# Mutations in a nanobody designed against ribonuclease 3

The starting design is a nanobody (VHH) modelled against a mostly helical patch of ribonuclease 3 from Fusobacteriota. The structures and binding effects described here are plausible, but all are computed rather than measured.

Target sequence: MKNLLDLEHKLNYYFNDRNLLKNALLHKSLGNERKEYKNQTNERLELLGDAVLDLIVAEYLYKSYKNASEGPIAKLKAMIVSEPILAKISRQIGVGKFLMLSRGEVMSGGRNRESILADSFEAILGAVYIDSNLDEARVFALSHIKQYIDHIEENEDILDFKSILQEYVQKEFKTVPTYELVAERGPDHMKEFEIQVIVGNYKEKAVARNKKKAEQLSAKALCIKLGVKYNEAL

Starting nanobody: EVQLVESGGGLVQTGGSLRLSCTASGSLSDFNSMGWYRQVPGTQYELVAGITNGGKTGYEDSVKGRFTISRDNAKNTLYLQMNSLKPEDTGMYYCAGRELYSNGLSWGQGTQVTVSS

Modelled complex:
């Protein structure tokens, strides 16, 4: 297939055995349609990739979120490996146009189907694992997932940045953060709150649709400014 | 915005060699992967070689064994060593990088390679 090098480039991974990549892209609809593909479809690679992904993400979260309890971590893991997120990753890579689907599946929109796109990412990860090892699979998976971890964390309040900031500031400066409402904007039913957090000469602001969230976001911004370690680098 | 500038193209006889260079205005690590595309006028662009940040490489079948992609992170420079050149290798060669977190390609201006029979 003339485009496999381009897909490998988009994946940031070049296969030793390109047949593994081809098999990861081979949806069961085509295996049902074409006899020569019947036993080469991506379901076994998907099964393997699901296990590999679970391990990689759980390991990352264990190492990265030392001050979070198991409950929030389990929630974050479940969201990271969810069908919508994996499909979004596949869309950003552009996997859909490389999928090997039956004509009927293509005509029904299969190249953009969330379930097919999510399954294909897991299958590709399974293929990377077989083509190489767990260390390379970890690098591959995390390189595509990391940006979504930050997005999910912000939207789901997984980390308590107010508590993280307070612990750091008490230890380093012998004081506590102060939070102030500095502005309210917009109509009552769509109001936004601007909160400022202050620690000595350091301050940061954030805006959100409720005060509690604005406080958390301002604390996160100040943690970043102060270099507080709350998400250790991969 | 990182800019990419190619050099090293030219006219060469069949069987000859050229080394293309691509210098980035910033860090090469701003890209997930980098590669060399080529275009014969009136045709589609074709990726002929790619390299990851970790140094793993991939090649189109028609150039495998003849072309070698490499990078020097200290000099922010990507290379394409082209050996055993054929008239079919004639085209405009572009350095390109896949930006971190996006689907976008950053492209250079291109350098012409012409292989005479």
């Amino acid at each position: 297939m003339k485009n496999l090098l381009d897909l490998e480039h988009k994946l940031n991974y070049y296969f030793n055995d390109r047949n593994l990549l081809k098999n990861a892209l081979l949806h069961k609809s085509l295996g049902n349609e074409r006899k020569e593909y019947k036993n080469q479809t991506n379901e076994r690679l998907e099964l393997l990739g699901d296990a590999v992904l679970d391990l990689i993400v759980a390991e990352y979260l264990y190492k990265s979120y030392k001050n979070a309890s198991e409950g929030p971590i389990a929630k974050l893991k479940a969201m990271i490996v969810s069908e919508p997120i994996l499909a979004k990753i596949s869309r950003q890579i552009g996997v859909g146009k490389f999928l090997m689907l039956s004509r009927g599946e293509v005509m029904s929109g299969g190249r953009n189907r969330e379930s097919i796109l999510a399954d294909s990412f897991e299958a590709i990860l399974g293929a990377v694992y077989i083509d190489s090892n767990l260390d390379e699979a970890r690098v591959f998976a995390l390189s595509h997932i990391k940006q979504y971890i930050d997005h999910i964390e912000e939207n789901e309040d997984i980390l308590d940045f107010k508590s993280i900031l307070q612990e750091y500031v008490q230890k380093e400066f012998k004081t506590v953060p102060t939070y102030e409402l500095v502005a309210e904007r917009g109509p009552d039913h769509m109001k936004e709150f601007e909160i400022q957090v202050i620690v000595g000469n350091y301050k940061e602001k954030a805006v959100a649709r409720n005060k509690k969230k604005a406080e958390q976001l301002s604390a996160k911004a100040l943690c970043i400014k102060l270099g507080v370690k709350y998400n250790e680098a991969l | 915005e990182v800019q990419l500038v190619e050099s090293g193209g030219g006219l060469v006889q069949t069987g000859g060699s050229l080394r293309l260079s691509c210098t980035a205005s910033g860090s090469l690590s701003d890209f997930n992967s980098m590669g060399w595309y080529r275009q014969v006028p009136g045709t589609q662009y074709e990726l002929v070689a790619g390299i990851t940040n970790g140094g793993k490489t991939g090649y189109e079948d028609s150039v495998k064994g003849r072309f070698t992609i490499s990078r020097d992170n200290a000099k922010n420079t990507l290379y394409l060593q082209m050996n055993s050149l054929k008239p079919e290798d004639t085209g405009m060669y572009y350095c390109a990088g896949r930006e971190l977190y996006s689907n976008g390609l950053s492209w250079g201006q291109g350098t012409q390679v012409t292989v005479s029979s």

Numbering runs sequentially along each chain, without an antibody scheme. The nanobody uses its framework as well as its three CDR loops. In CDR1, S33 hydrogen-bonds to the backbone and side chain of target H9. In CDR2, T52 rests against target N12 and Y14, K56 lies along target Y13 and Y14 and hydrogen-bonds to N16, and the Y59 backbone hydrogen-bonds to target R18. In CDR3, R98 lies against target H9 and K10. From the framework, Y37 hydrogen-bonds to target D6, L47 covers target L5 and H9, and D61 forms a salt bridge with target R18.

## Step 1: S33T/G35E

Both mutations are in CDR1, where S33 hydrogen-bonds to target H9 and G35 just grazes it. The model suggests that S33T/G35E leaves affinity for the target far lower than before. The variant cannot be placed reliably, so its contacts are unknown. Glutamate may be too bulky or too polar for the space glycine occupies, though the two mutations cannot be separated. The starting design stays.

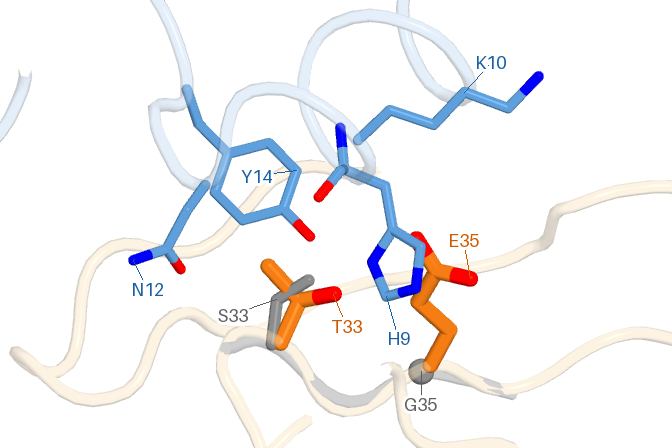
S33T/G35E laid onto the earlier design's pose near target H9, K10, N12 and Y14, with old side chains gray, new ones orange and target residues blue. Each close-up shows one of several predicted models, with close polar atoms joined by dashes; a bond that most other predictions lack is treated as absent in the text.

## Step 2: M34T/G58Y

M34 in CDR1 lightly touches target H9 and Y14, and G58 in CDR2 brushes target L5 and Y14. The modelled interface after M34T/G58Y is plausibly much less stable. No dependable pose emerges. Tyrosine could crowd the target, or losing methionine at a position that usually faces the nanobody's core could unsettle CDR1. Neither mutation is kept.

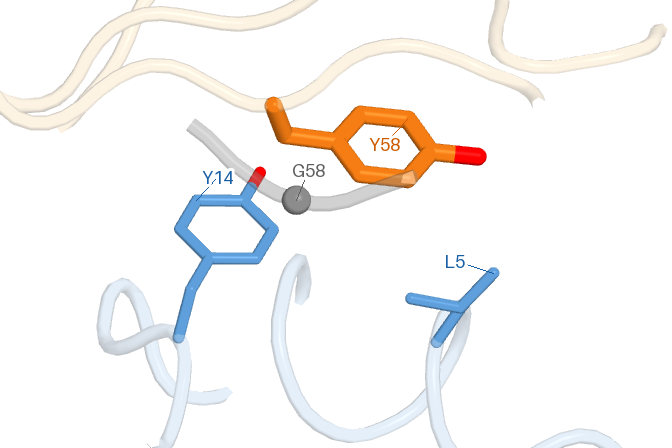
G58Y beside target L5 and Y14.

## Step 3: N32H

N32 in CDR1 makes only glancing contact with target N12. N32H is a predicted loss for binding. The model is unsure where the variant sits, and one possibility is that a rigid imidazole ring fits less easily than the smaller amide. Asparagine stays.

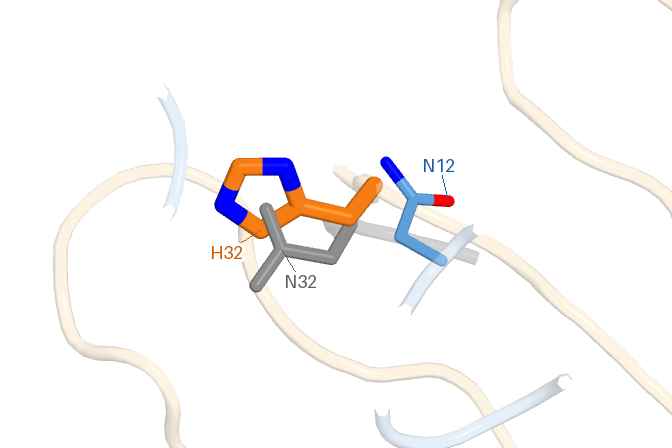
N32H beside target N12.

## Step 4: K56F

K56 in CDR2 lies across target Y13 and Y14 and hydrogen-bonds to target N16. Predicted binding after K56F is much weaker. With no trustworthy pose, the reason is a guess: phenylalanine is hydrophobic enough for the tyrosines, but may be unable to follow their surface as a flexible chain can. The mutation is dropped.

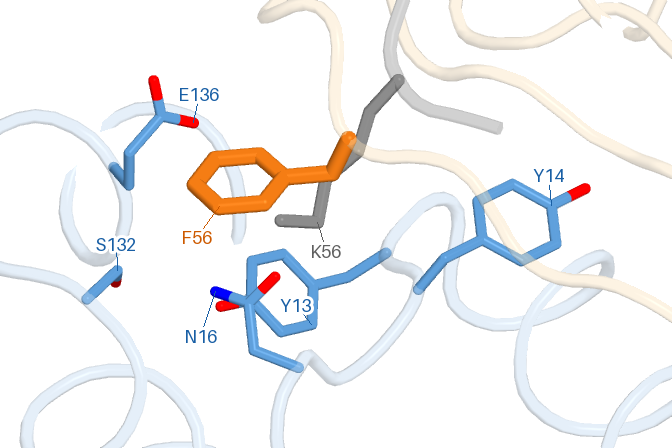
K56F among target Y13, Y14, N16, S132 and E136.

## Step 5: D30I

D30 in CDR1 has no consistent contact with the target. In the prediction, the interaction made by the D30I variant gains strength over the best design so far. I30 makes no lasting contact either. Elsewhere, nanobody K56 gains a salt bridge with target E136 and loses its packing against Y14, while nanobody R98 eases off target H9. An indirect effect on the loop is possible, but the contacts do not explain the gain. D30I is carried forward.

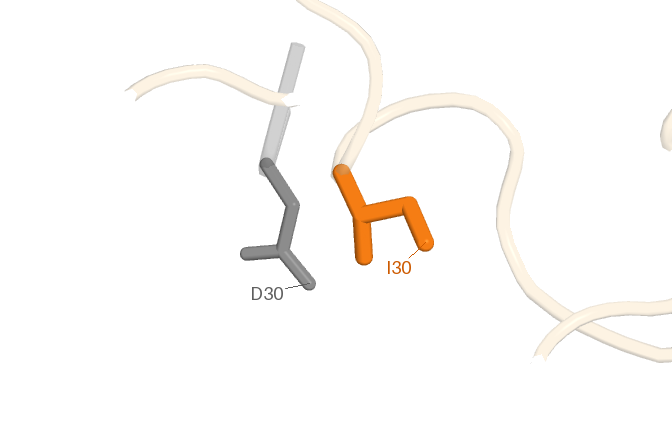
D30I, with no target residue close enough to be drawn.

## Step 6: G50Y

G50 in CDR2 sits just within reach of target H9 and Y14. The model suggests that G50Y leaves affinity far lower than that of the D30I design. No reliable binding position is found. Glycine probably lets the target come close to the nanobody's backbone, leaving no room for an aromatic ring. G50 stays.

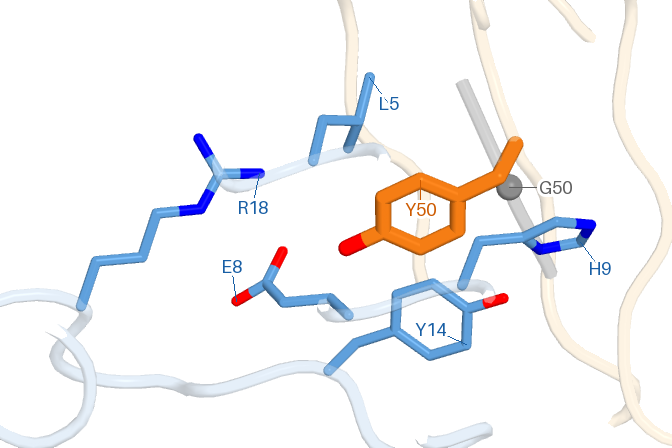
G50Y among target L5, E8, H9, Y14 and R18.

## Step 7: N32H/G35Q

In the best design so far, N32 in CDR1 hydrogen-bonds to target N12, and nearby G35 skims target H9. The computed interface after N32H/G35Q is plausibly far less stable. The variant's placement is uncertain. N32H was already unfavorable alone, and glutamine may add crowding at position 35, as suspected for glutamate. Both are discarded.

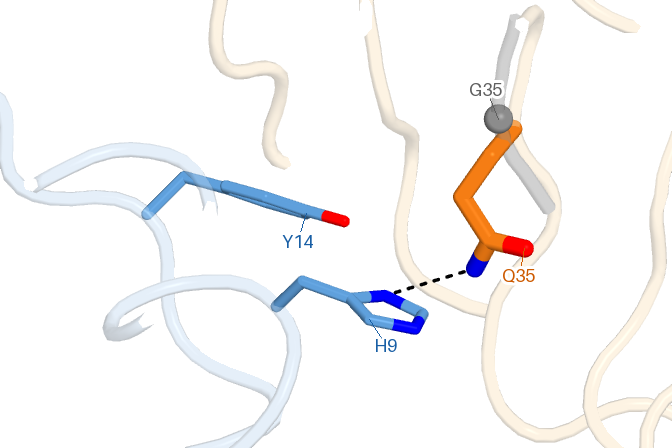
G35Q beside target H9 and Y14.

## Step 8: K56R

K56 in CDR2 now forms a salt bridge with target E136. K56R is a predicted gain for binding. R56 keeps that bridge, lies against target Y13 and Y14, and hydrogen-bonds to target N16 and the Y14 backbone. Arginine retains lysine's charge and flexibility, and its broad guanidinium group probably reaches more partners at once. K56R joins D30I.

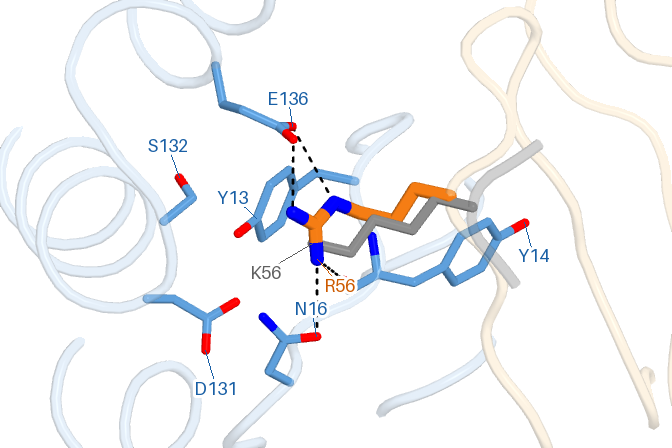
K56R among target Y13, Y14, N16, D131, S132 and E136.

## Step 9: T57A/R98F

T57 in CDR2 grazes target Y14, and R98 in CDR3 now only brushes target H9 and K10. Modelled binding after T57A/R98F is about the same. A57 remains marginal to the interface, F98 settles against target H9 and K10, and nanobody L100 picks up packing with target H144. The added contact brings no clear benefit, perhaps because it only offsets the loss of polar groups. The D30I/K56R design stays.

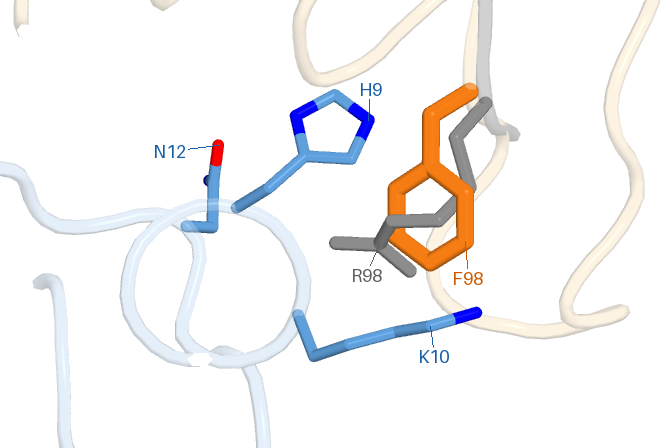
R98F beside target H9, K10 and N12.

## Step 10: R98A

This mutation removes most of the CDR3 side chain that lightly touches target H9 and K10. The interaction made by the R98A variant is expected to lose strength against the best design so far. A98 has no stable contact with the target, although nanobody N32 gains a hydrogen bond to target N12. Since phenylalanine was tolerated alongside T57A, reach may matter more than charge at position 98. R98 stays.

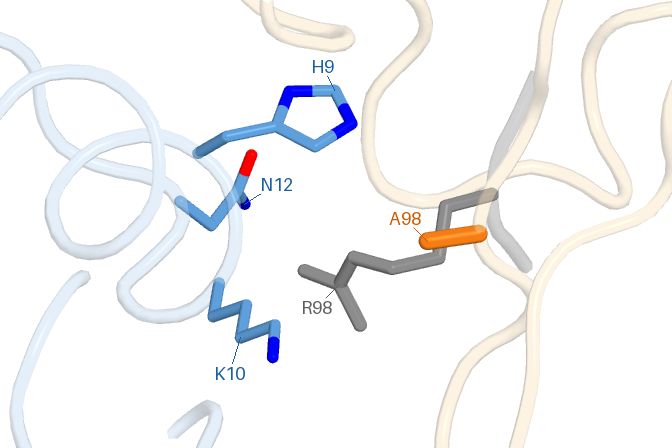
R98A beside target H9, K10 and N12.

## Step 11: S33T/G50A

S33 in CDR1 now sits loosely by target H9, N12 and Y14, while G50 in CDR2 skims target Y14. The model suggests that S33T/G50A leaves affinity much lower than before. Yet both residues gain contact: T33 hydrogen-bonds to target H9 and presses against H9 and N12, and A50 meets target Y14. These contacts do not account for the loss. Given G50Y, even a methyl group at position 50 may hinder a close approach, but this pair does not isolate it. Neither is kept.

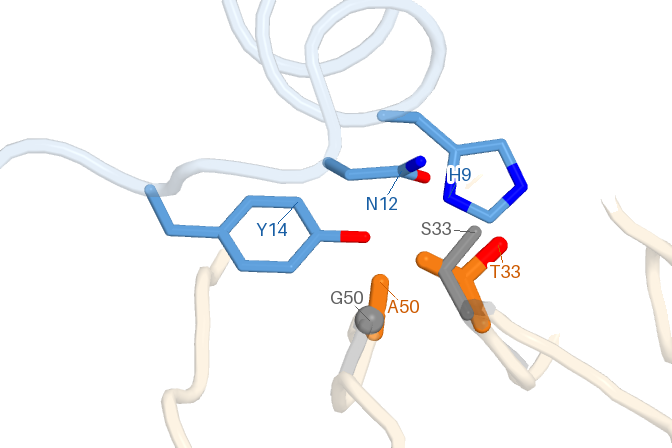
S33T/G50A beside target H9, N12 and Y14.

## Step 12: R56M/T57A

In CDR2, R56 covers target Y13 and Y14, hydrogen-bonds to N16 and the Y14 backbone, and forms a salt bridge with E136. Its neighbor T57 just reaches target Y14. The predicted interface after R56M/T57A is plausibly more stable. M56 keeps the packing against both tyrosines without any of the polar bonds, and A57 still only grazes Y14.

Methionine may supply flexible packing without the cost of stripping water from a charged group. T57A also appeared in the neutral pair of step 9, which hints at a role for methionine without establishing it. Both mutations are carried forward with D30I.

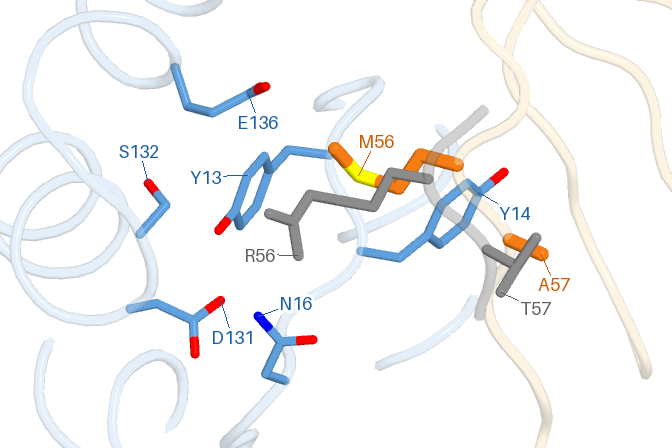
R56M/T57A among target Y13, Y14, N16, D131, S132 and E136.

## Step 13: M56V

M56 in CDR2 rests on target Y13 and Y14. M56V is a large loss for predicted binding. V56 loses Y13 and hardly reaches Y14. Valine is short and branches next to the backbone, so it probably cannot span the two rings. Together with K56F, this suggests that hydrophobicity is not enough without length and flexibility. M56 stays.

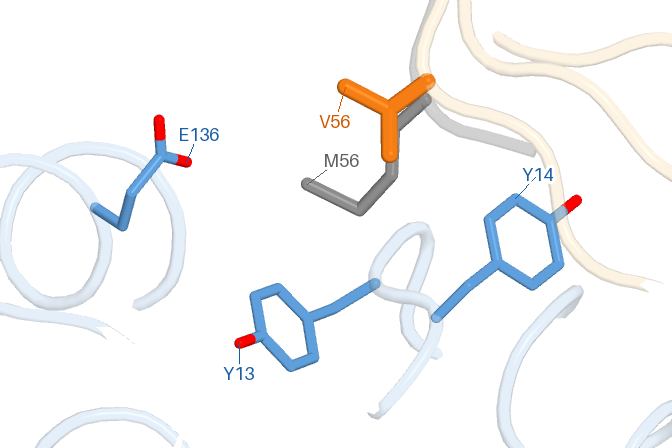
M56V beside target Y13, Y14 and E136.

## Step 14: Y101L

Y101 in CDR3 leans on target Q147. Computed binding after Y101L is essentially the same. L101 makes no persistent contact, which suggests that the tyrosine's packing contributes little overall. The best design so far keeps Y101.

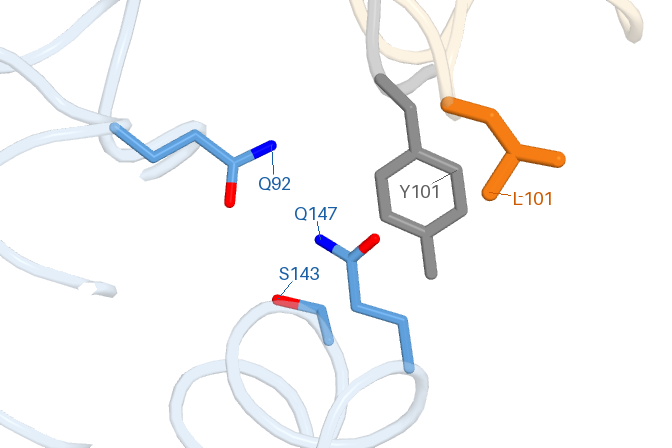
Y101L near target Q92, S143 and Q147.

## Step 15: A57Y

A57 in CDR2 has only faint contact with target Y14. The modelled interaction of the A57Y variant loses strength against the best design so far. Y57 touches Y14 just as faintly, so the contacts offer no clear cause. The ring may constrain the loop while gaining nothing from the target. A57 stays.

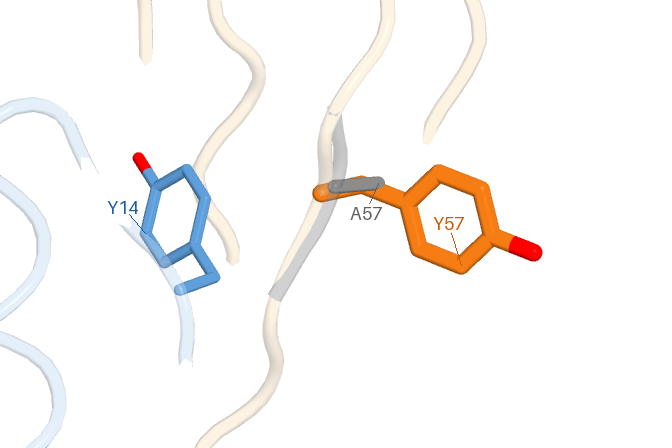
A57Y beside target Y14.

## Step 16: S33V/Y59H

S33 in CDR1 lightly touches target H9, N12 and Y14, and Y59 in CDR2 hydrogen-bonds through its backbone to target R18. The model suggests that S33V/Y59H leaves affinity for the target higher than before. V33 fits against target H9 and N12, and H59 keeps the backbone bond. Nanobody R98 gains a hydrogen bond to target N12, nanobody T52 loses its packing on that residue, and framework K64 comes near the like charge of target R18.

Valine may fill space that serine leaves open, although the gain belongs to the pair. The similarly shaped threonine appeared only alongside glycine replacements, which could explain why those variants fared differently. Both mutations are kept.

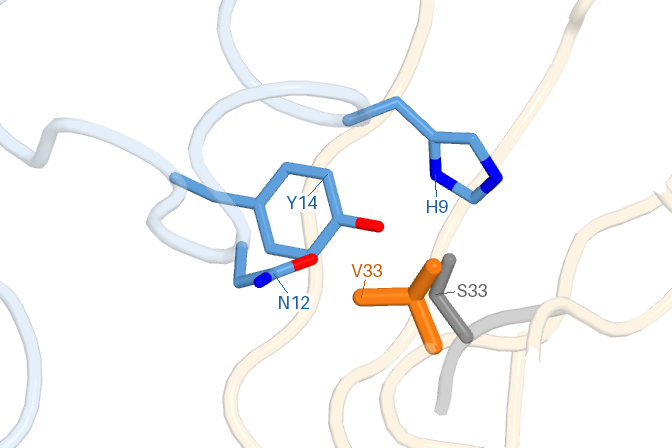
S33V beside target H9, N12 and Y14.

## Step 17: H59Y/N103E

H59 in CDR2 holds the backbone hydrogen bond to target R18, and N103 in CDR3 hydrogen-bonds to target Q92. The modelled interface after H59Y/N103E is plausibly about as stable as before. Y59 retains the backbone bond, while E103 has no regular partner. Unless the two effects cancel, neither the choice of ring at position 59 nor the bond to Q92 matters much. The pair is not adopted.

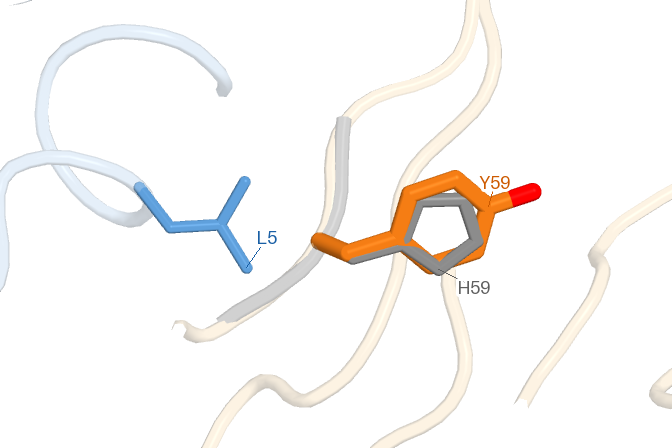
H59Y near target L5.

## The resulting design: D30I/S33V/K56M/T57A/Y59H

The best design overall comes from step 16. It is predicted to bind far better than the starting nanobody, and its interface is modelled with confidence.

Final nanobody: EVQLVESGGGLVQTGGSLRLSCTASGSLSIFNVMGWYRQVPGTQYELVAGITNGGMAGHEDSVKGRFTISRDNAKNTLYLQMNSLKPEDTGMYYCAGRELYSNGLSWGQGTQVTVSS

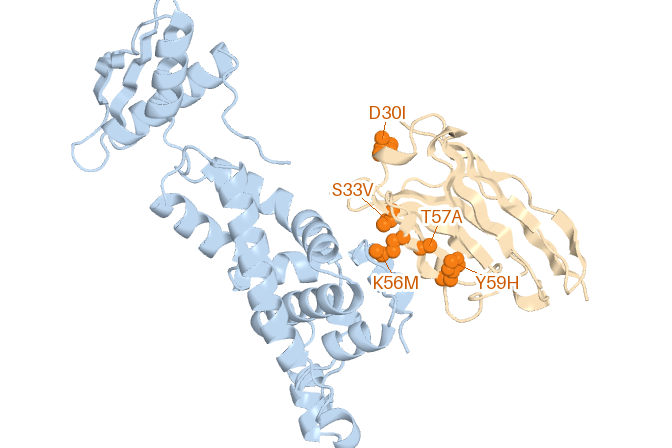
The whole final complex, with the target pale blue, the nanobody pale orange and the side chains that differ from the start as orange spheres.

## What this target wants from a binder

The predictions favor a close fit around target H9, N12, Y13 and Y14. Nanobody V33 and L47 cover H9, and R98 hydrogen-bonds to its backbone and to target N12. Nanobody T52, M56 and the I51 backbone engage target Y14. To one side, target R18 is held by nanobody D61 and the backbone at position 59, where either histidine or tyrosine appears acceptable.

On the nanobody, position 56 favors a long, flexible side chain that spans both target tyrosines. Arginine improves on lysine, and methionine paired with A57 does better still. Position 98 appears to need enough bulk to reach the target, and position 33 suits valine, at least alongside H59. Isoleucine is preferred to aspartate at position 30 despite making no steady contact, whereas the contacts at positions 101 and 103 look dispensable.

The predictions argue against valine or phenylalanine at 56, histidine at 32, tyrosine at 57 and alanine at 98. They also favor keeping G35, G50 and G58: every variant that replaces one is predicted to bind far worse, although only G50Y was tried alone.